# Side-chain swaps in a nanobody designed against a DUF3194 protein

The target is a DUF3194 domain-containing protein from unclassified Candidatus Bathyarchaeota.

Target sequence: MEGSDVPRITADIMEEICEIAEKSARRFLLSKIPSNRLRDIDFSINVEGDIPLNVEMELKVTLTRTHAREVLSQVNLEELIDEALKRAFTAVESYLRDRRLGYSL

Starting nanobody, numbered sequentially along the chain: QVQLVETGGGLVQPGGSLKLSCAASGSIFSELSVGWYRQAPGKQRELVATMTKRGGIISEDSVKGRFTISRDNAKNTVYLQMNSLKPEDTAVYYCNARLHPGGDKEYWGQGTQVTVSS

Here is the predicted structure of the unmutated complex.
Amino acid sequence: MEGSDVPRITADIMEEICEIAEKSARRFLLSKIPSNRLRDIDFSINVEGDIPLNVEMELKVTLTRTHAREVLSQVNLEELIDEALKRAFTAVESYLRDRRLGYSL
Amino acid sequence: QVQLVETGGGLVQPGGSLKLSCAASGSIFSELSVGWYRQAPGKQRELVATMTKRGGIISEDSVKGRFTISRDNAKNTVYLQMNSLKPEDTAVYYCNARLHPGGDKEYWGQGTQVTVSS
Repeated sequence: MEGSDVPRITADIMEEICEIAEKSARRFLLSKIPSNRLRDIDFSINVEGDIPLNVEMELKVTLTRTHAREVLSQVNLEELIDEALKRAFTAVESYLRDRRLGYSL
Repeated sequence: QVQLVETGGGLVQPGGSLKLSCAASGSIFSELSVGWYRQAPGKQRELVATMTKRGGIISEDSVKGRFTISRDNAKNTVYLQMNSLKPEDTAVYYCNARLHPGGDKEYWGQGTQVTVSS
């Protein structure tokens, strides 16, 4: 660092934030639910601002009709989705902290 | 305790639209997963769509792209916008709410009939 510990948010950093968030959420869900039980996992993320950075995430899971009853009886999918979102936010926060983005120390 | 009251059901032609509303009583609405199930005659109740307290959405693939779930925590209300309705969507639609985690308190509305027919 050029004597500064608070670098600016660039387009490349925004792209990495989006990738980290989606990979974290998707990896967690697929570790708990076989992929052939899910029709789709749709993840959306909106990143705005600089300091403070505002991050909004949306996670939609579509179950196949053939397996929906089985999945819902075997797992609490609502809790898994909320945990996936929480993990995605945590992964983004860790990324930002490691690069001292959004910090002022 | 949560009480759920559905409105907005009715008779509609194929290709039509309806919007269901479910008003919830009580002070814990924002902590609930809320959503919609349906039961056709002679069939088991099945998931349509549900929304977690953090805004995650779970849906069944036969309604993807046609039905949109939304919620308004200020009004203690969850909605189901149903577009491009088909005869196979004919069912009683039930509002459902669940508390997470650790509490398996589950609440059901009385149901509202949706009939898609000429």

Every structure and outcome described here is a computational prediction, not a laboratory measurement.

## Round 1: Thr50→Arg

Thr50, in the nanobody's CDR2, rests against the target's helical Glu78 and hydrogen-bonds to it. With arginine here, predicted binding is weaker, and the starting design remains the current lead. Arg50 forms a salt bridge with Glu78, but binder Ser33 loses its packing on that residue, as does binder Thr52 on target Asp82. The long side chain may disturb its neighbours more than the charge pair repays.

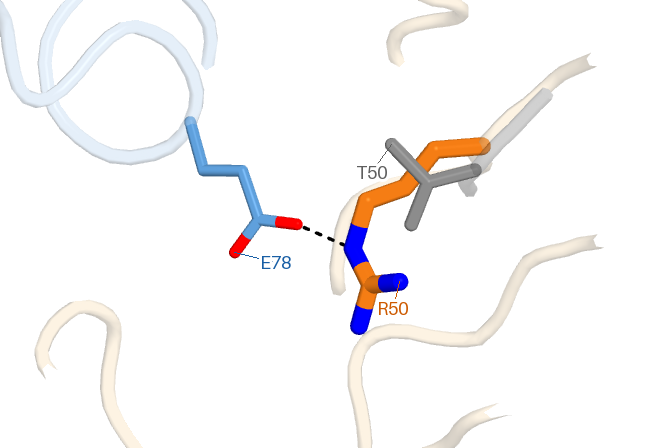
Thr50→Arg beside target Glu78, with the old side chain in gray, the new one in orange and the target in blue. Dashes in these pictures mark polar contacts in a single prediction; a bond that most other predictions lack is treated as absent in the text.

## Round 2: Thr50→Gln + Ile58→Val

Thr50 changes along with CDR2's Ile58, which sits among target Leu63, Leu77, Glu78 and Ile81. The pair is predicted to bind more weakly and is dropped. Gln50 only grazes Glu78, while Val58 keeps Leu63 and Leu77 but no longer packs against Glu78 or Ile81. Either the lost hydrogen bond or the smaller hydrophobic side chain could be responsible.

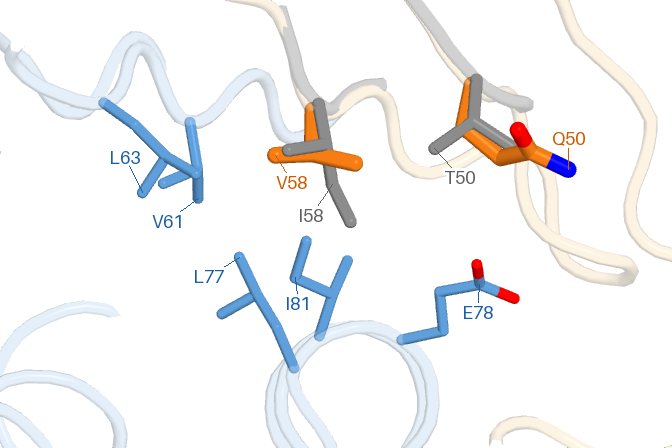
Thr50→Gln + Ile58→Val with target Val61, Leu63, Leu77, Glu78 and Ile81.

## Round 3: Ile58→Thr

This swap changes only Ile58, whose largely hydrophobic contacts span a target strand and helix. Predicted binding is far weaker, and isoleucine stays. The variant cannot be placed reliably on the target. Threonine is smaller and carries a hydroxyl, which would probably be costly to bury among nonpolar side chains.

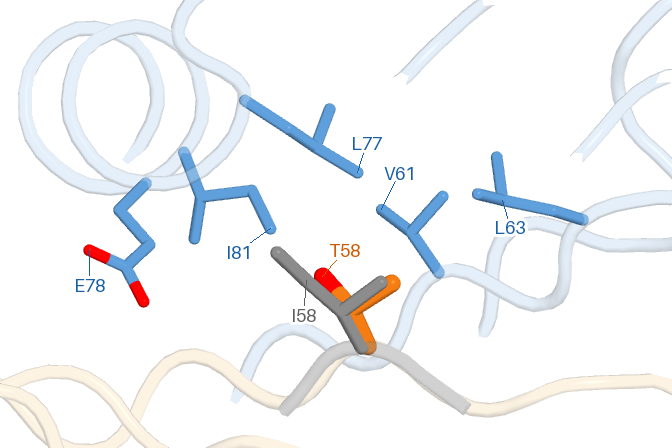
Ile58→Thr among target Val61, Leu63, Leu77, Glu78 and Ile81.

## Round 4: Pro101→Ala

Pro101, in CDR3, makes only glancing contact with target Glu79. The alanine variant is predicted to bind more tightly and becomes the current lead. Ala101 has no consistent partner, and binder Asp104 now lies near the similarly charged Glu79. These contacts do not explain the gain, though removing proline's backbone constraint may let the loop settle differently.

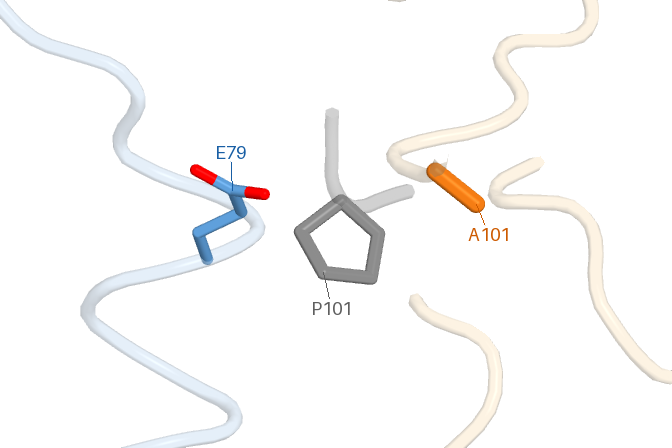
Pro101→Ala near target Glu79.

## Round 5: Ser59→Ile

Ser59, in CDR2, pairs through its backbone with target strand residues Val61 and Leu63. Isoleucine leaves predicted binding about the same, so the current lead stands. Ile59 keeps the pairing and adds packing against target Lys60 and Thr62. Elsewhere, binder Tyr37 gains target Val71 and Gln74, while binder Gln44 releases target Arg69 and binder Ser33 releases target Glu78. The gains and losses may cancel.

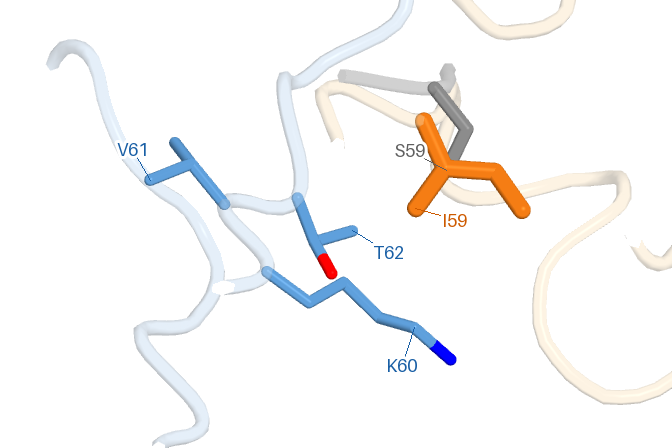
Ser59→Ile alongside target Lys60, Val61 and Thr62.

## Round 6: Gly56→Lys

Gly56, in CDR2, lightly brushes target Leu59, Ile81, Asp82 and Leu85. The lysine variant is predicted to bind far more weakly and is discarded. No dependable bound arrangement emerges. There may be too little room for a side chain, or the loop may need a backbone shape that glycine adopts most easily.

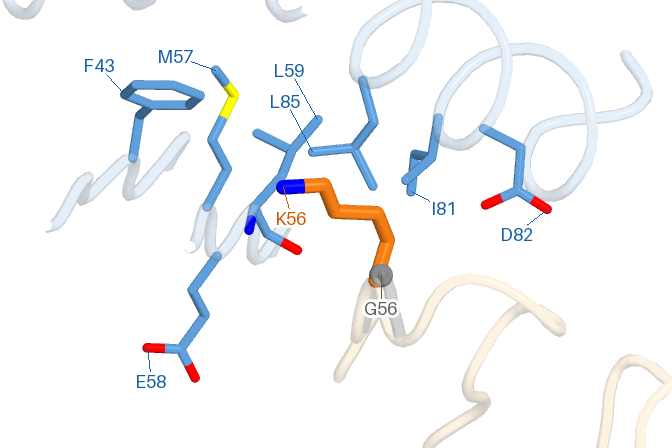
Gly56→Lys laid onto the earlier design's pose, with target residues including Leu59, Ile81, Asp82 and Leu85.

## Round 7: Ile58→Leu

Binder Ile58, lying against target Leu63, Leu77, Glu78 and Ile81, is replaced by its isomer. Predicted binding is essentially unchanged, and the swap is not kept. Leu58 gives up Glu78 but reaches target Val61 and Gln74, and the surrounding contacts shift as in round 5. The site appears to accept different branching when size and hydrophobicity are preserved.

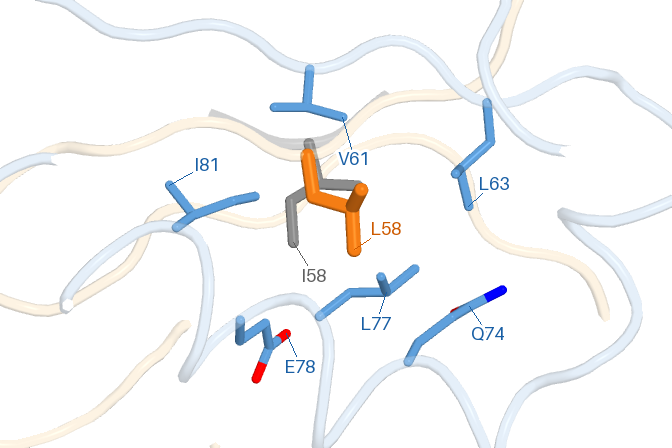
Ile58→Leu among target Val61, Leu63, Gln74, Leu77, Glu78 and Ile81.

## Round 8: Ser59→Ile + Asp104→Asn

Binder Ser59 holds the target strand by its backbone alone, and CDR3's Asp104 sits near the negative charge of target Glu79. With both swapped, predicted binding is stronger, making this the current lead. Ile59 again lies against target Lys60 and Thr62, Asn104 has no persistent contact, and binder Ile57 gains packing on target Glu58. Since Ser59→Ile alone makes little difference, relief of charge repulsion plausibly contributes, either by itself or together with the added packing.

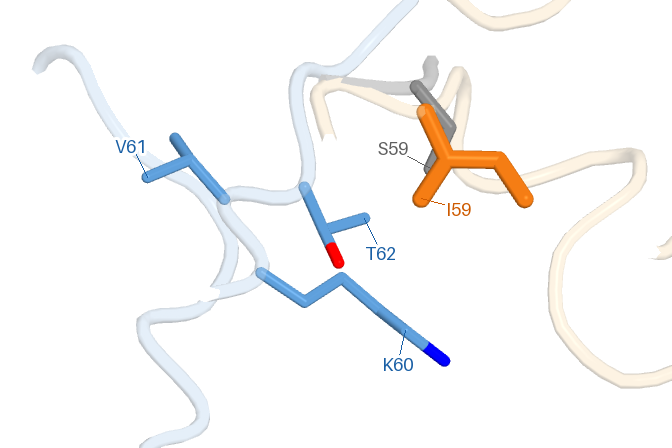
The Ser59→Ile swap with target Lys60, Val61 and Thr62.

## Round 9: Gly56→Tyr + Ile57→Trp

Binder Gly56 skims the target's strand and helix. Its neighbour Ile57 leans on target Glu58 and Lys60 and makes backbone hydrogen bonds with target Leu59 and Val61. Predicted binding is far weaker with the two aromatics, and neither is retained. The complex is too uncertain to assign contacts. Crowding of the strand pairing is plausible, but the swaps' effects cannot be separated.

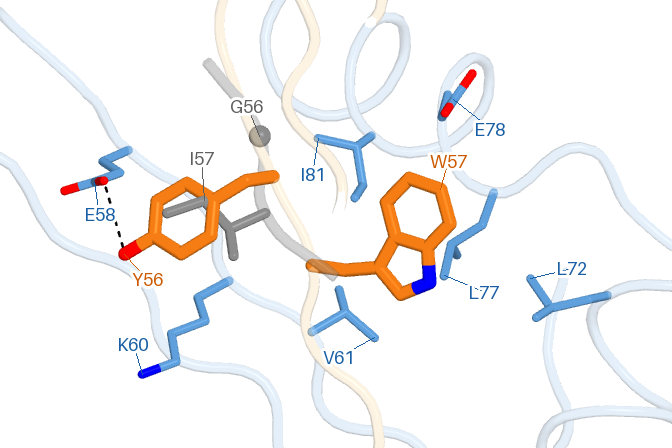
Gly56→Tyr + Ile57→Trp with target residues including Glu58, Lys60, Val61 and Ile81.

## Round 10: Ile58→Thr

In the current lead, Ile58 still nestles among target Leu63, Leu77, Glu78 and Ile81. As in round 3, the threonine variant is predicted to bind far more weakly and is set aside. It again lacks a reliable placement, suggesting that the swaps adopted since then cannot compensate for a small polar residue here.

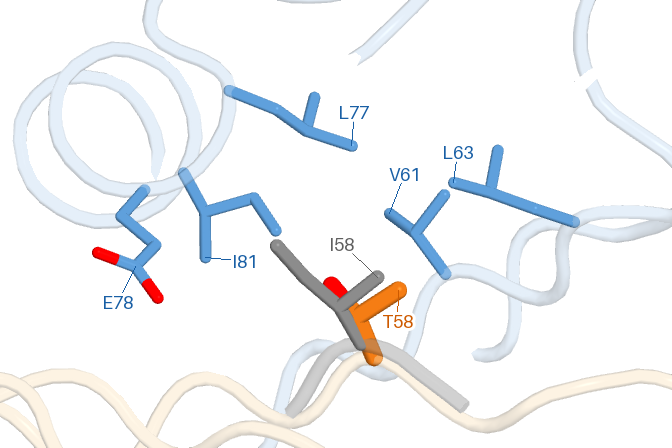
Ile58→Thr laid onto the earlier design's pose, among target Val61, Leu63, Leu77, Glu78 and Ile81.

## Round 11: Ile58→Val + Ile59→Leu

Binder Ile58 occupies the hydrophobic patch, while Ile59 covers target Lys60 and Thr62. This combination gives weaker predicted binding, so both isoleucines stay. Val58 again falls short of target Glu78 and Ile81, and Leu59 keeps its backbone bonds but loses the side-chain packing. Both losses may matter, which would mean that shape counts as well as hydrophobicity.

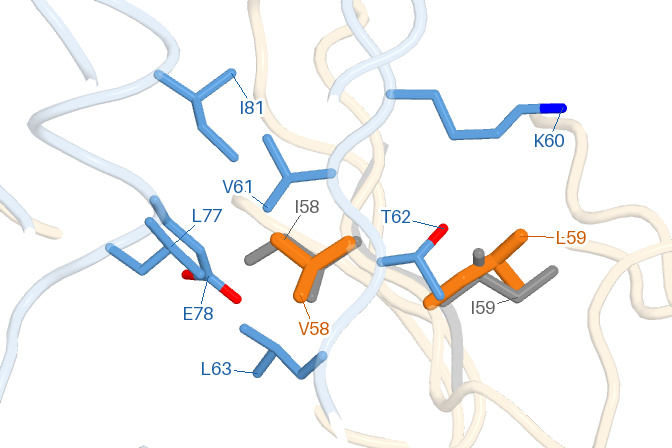
Ile58→Val + Ile59→Leu with target residues including Lys60, Thr62, Leu63, Leu77 and Ile81.

## Round 12: Ile58→Leu + Ile59→Ser

The same binder isoleucines change, one reaching toward the target helix and the other lying over its strand. The variant is predicted to bind more weakly, and the current lead holds. Leu58 packs as in round 7, Ser59 retains only backbone bonds, and binder Ser33 loses its hold on target Glu78. Lost strand packing may contribute, although exchanging these residues singly has little effect in rounds 5 and 7.

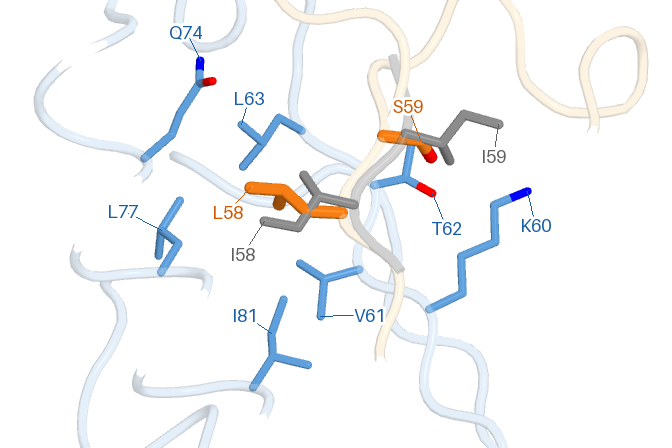
Ile58→Leu + Ile59→Ser with target residues including Lys60, Thr62, Leu63, Gln74 and Ile81.

## Round 13: Thr52→Phe + Lys53→His

In CDR2, Thr52 touches target Glu78 and Asp82 and hydrogen-bonds to the latter, which Lys53 scarcely reaches. Predicted binding becomes far weaker, and the pair is rejected. Phe52 lies against target Glu78 and Ile81, and His53 hydrogen-bonds to Glu78, but the bond to Asp82 is gone. A bulky ring may suit this acidic surface less well than a small hydroxyl, and losing lysine's charge could also hurt.

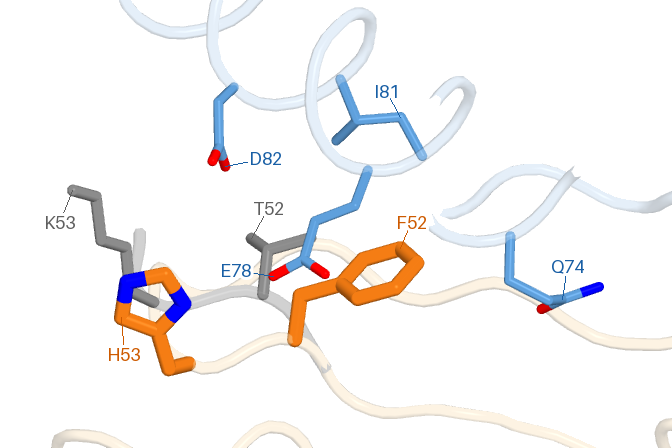
Thr52→Phe + Lys53→His beside target Gln74, Glu78, Ile81 and Asp82.

## Round 14: Thr52→Val + His100→Arg

Binder Thr52 bonds to target Asp82, while CDR3's His100 hydrogen-bonds to target Asn76 and Glu78 and rests on Glu78 and Glu79. The double swap is predicted to bind far more weakly and goes no further. Val52 preserves the packing without the hydrogen bond, and Arg100 finds no stable partner. Binder Thr50 also loses its bond to Glu78. A new salt bridge from binder Arg54 to Asp82 apparently cannot offset these combined losses.

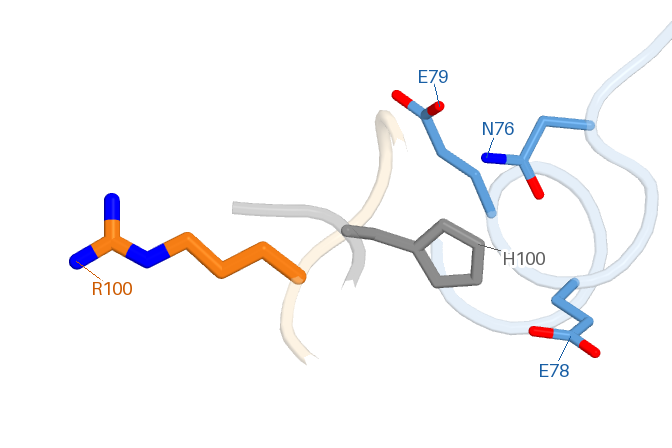
His100→Arg near target Asn76, Glu78 and Glu79.

## Round 15: Arg98→Gln

Arg98, in CDR3, forms a salt bridge with target Glu78. Predicted binding is about the same with glutamine, and the current lead keeps arginine. Gln98 hardly reaches Glu78, while binder Arg54 gains packing on target Leu85. The salt bridge seems dispensable, perhaps because Glu78 has other polar partners.

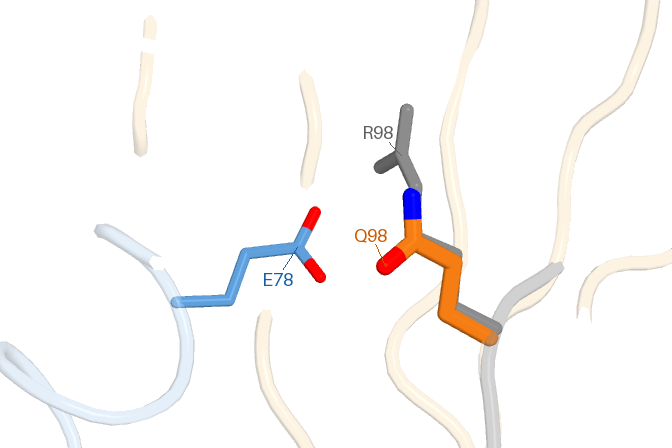
Arg98→Gln beside target Glu78.

## Round 16: Ile57→Leu + His100→Asn

Binder Ile57 lies along the target strand at Glu58 and Lys60, and His100 bonds to target Asn76 and Glu78. The swaps make no appreciable difference to predicted binding and are not carried forward. Leu57 reproduces isoleucine's contacts, whereas Asn100 only skims target Asn76 and Glu79. Binder Thr50 trades its hydrogen bond to Glu78 for packing. Histidine's bonds thus appear nonessential here, so their loss alone is unlikely to explain round 14.

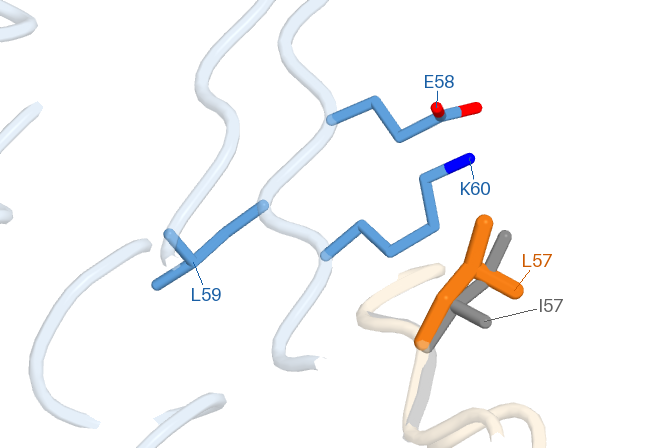
Ile57→Leu alongside target Glu58, Leu59 and Lys60.

## Round 17: Ile57→Leu + Ile58→Phe

Binder Ile57 pairs with the target strand, and Ile58 fills the space by target Leu63, Leu77 and Ile81. Far weaker predicted binding leaves the current lead in place. No trustworthy complex is obtained. Because Leu57 is tolerated in round 16, the likelier cause is a phenylalanine ring too large for the site, though that swap is not tested alone.

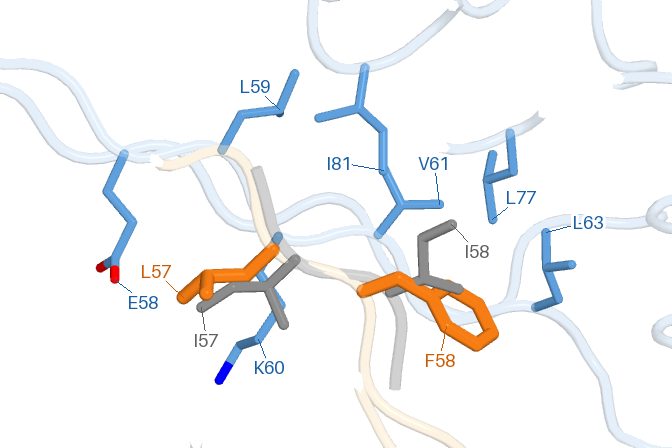
Ile57→Leu + Ile58→Phe with target residues including Glu58, Lys60, Leu63, Leu77 and Ile81.

## Round 18: Ile59→Trp

Binder Ile59 spans target Lys60 and Thr62. With tryptophan, the nanobody is predicted to bind more weakly, so isoleucine is retained. Trp59 keeps the backbone pairing and Thr62 but loses Lys60, and binder Ile57 no longer packs against target Glu58. The broad ring probably fits this strand surface less closely than a compact, branched side chain.

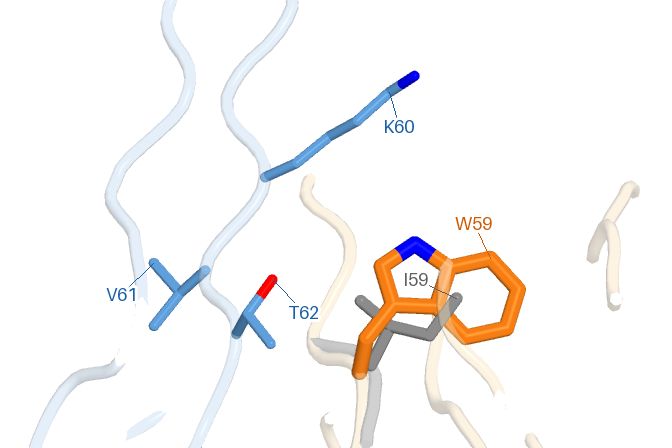
Ile59→Trp alongside target Lys60, Val61 and Thr62.

## Round 19: Gly56→Asp

Binder Gly56 lies just within reach of target Leu59, Ile81, Asp82 and Leu85. Aspartate makes predicted binding far weaker and is not adopted. The variant has no well-defined position on the target. Repulsion from Asp82 is possible, but positively charged lysine also fares badly, so limited space or backbone geometry is the better common explanation.

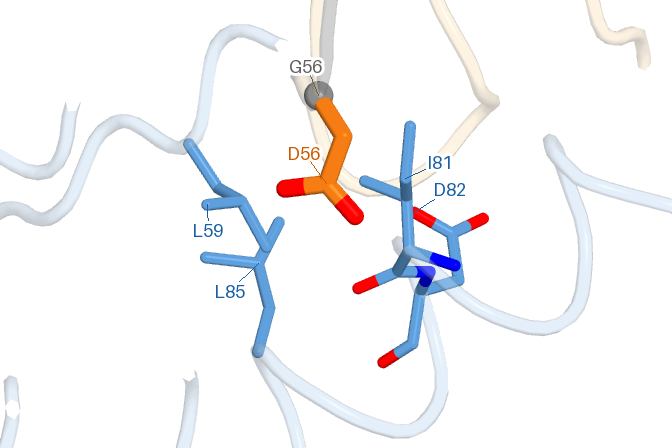
Gly56→Asp laid onto the earlier design's pose, near target Leu59, Ile81, Asp82 and Leu85.

## The best design and what the target favors

The best design comes from round 8. It carries Ser59→Ile + Pro101→Ala + Asp104→Asn, has a confidently modelled interface, and is predicted to bind far more tightly than the starting nanobody.

Final sequence: QVQLVETGGGLVQPGGSLKLSCAASGSIFSELSVGWYRQAPGKQRELVATMTKRGGIIIEDSVKGRFTISRDNAKNTVYLQMNSLKPEDTAVYYCNARLHAGGNKEYWGQGTQVTVSS

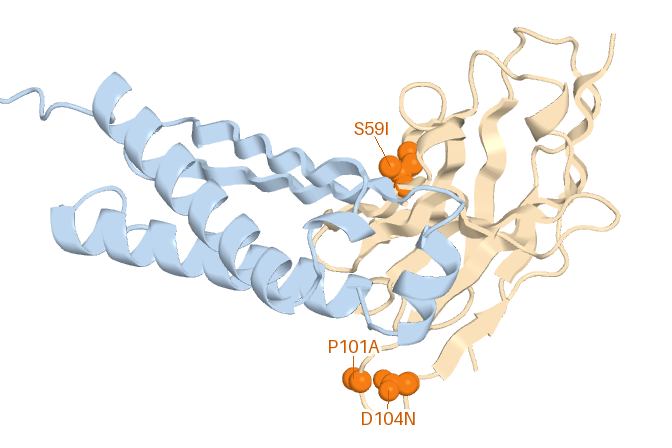
The whole final complex, with the target in pale blue, the binder in pale orange and the side chains that differ from the start as orange spheres.

The predictions favor a CDR2 that pairs with the target's strand through the backbones of binder positions 57 and 59. Position 58 needs a hydrophobic side chain the size of isoleucine or leucine against target Leu63, Leu77 and Ile81. Position 57 appears to accept either of those residues, while isoleucine at 59 covers target Lys60 and Thr62 most fully. Glycine is strongly favored at 56.

Against the acidic helix, the predictions favor small hydrogen-bonding side chains, with binder Thr50 meeting target Glu78 and binder Thr52 meeting target Asp82. In CDR3, they favor alanine at 101 and, alongside Ile59, neutral asparagine at 104, while Arg98 and His100 seem to tolerate neutral polar replacements. The framework adds salt bridges that no swap tests, from Glu46 to target Arg65, Asp61 to target Arg39, and Lys64 to target Asp40 and Asp42.

The predictions argue against adding a charged or bulky side chain at binder position 56, a small polar one at 58, or tryptophan at 59. Paired swaps also cast doubt on valine or phenylalanine at 58 and on removing the hydroxyl at 52. An extra salt bridge to the helix is not favored when it comes at the expense of the existing hydrogen bonds and close fit.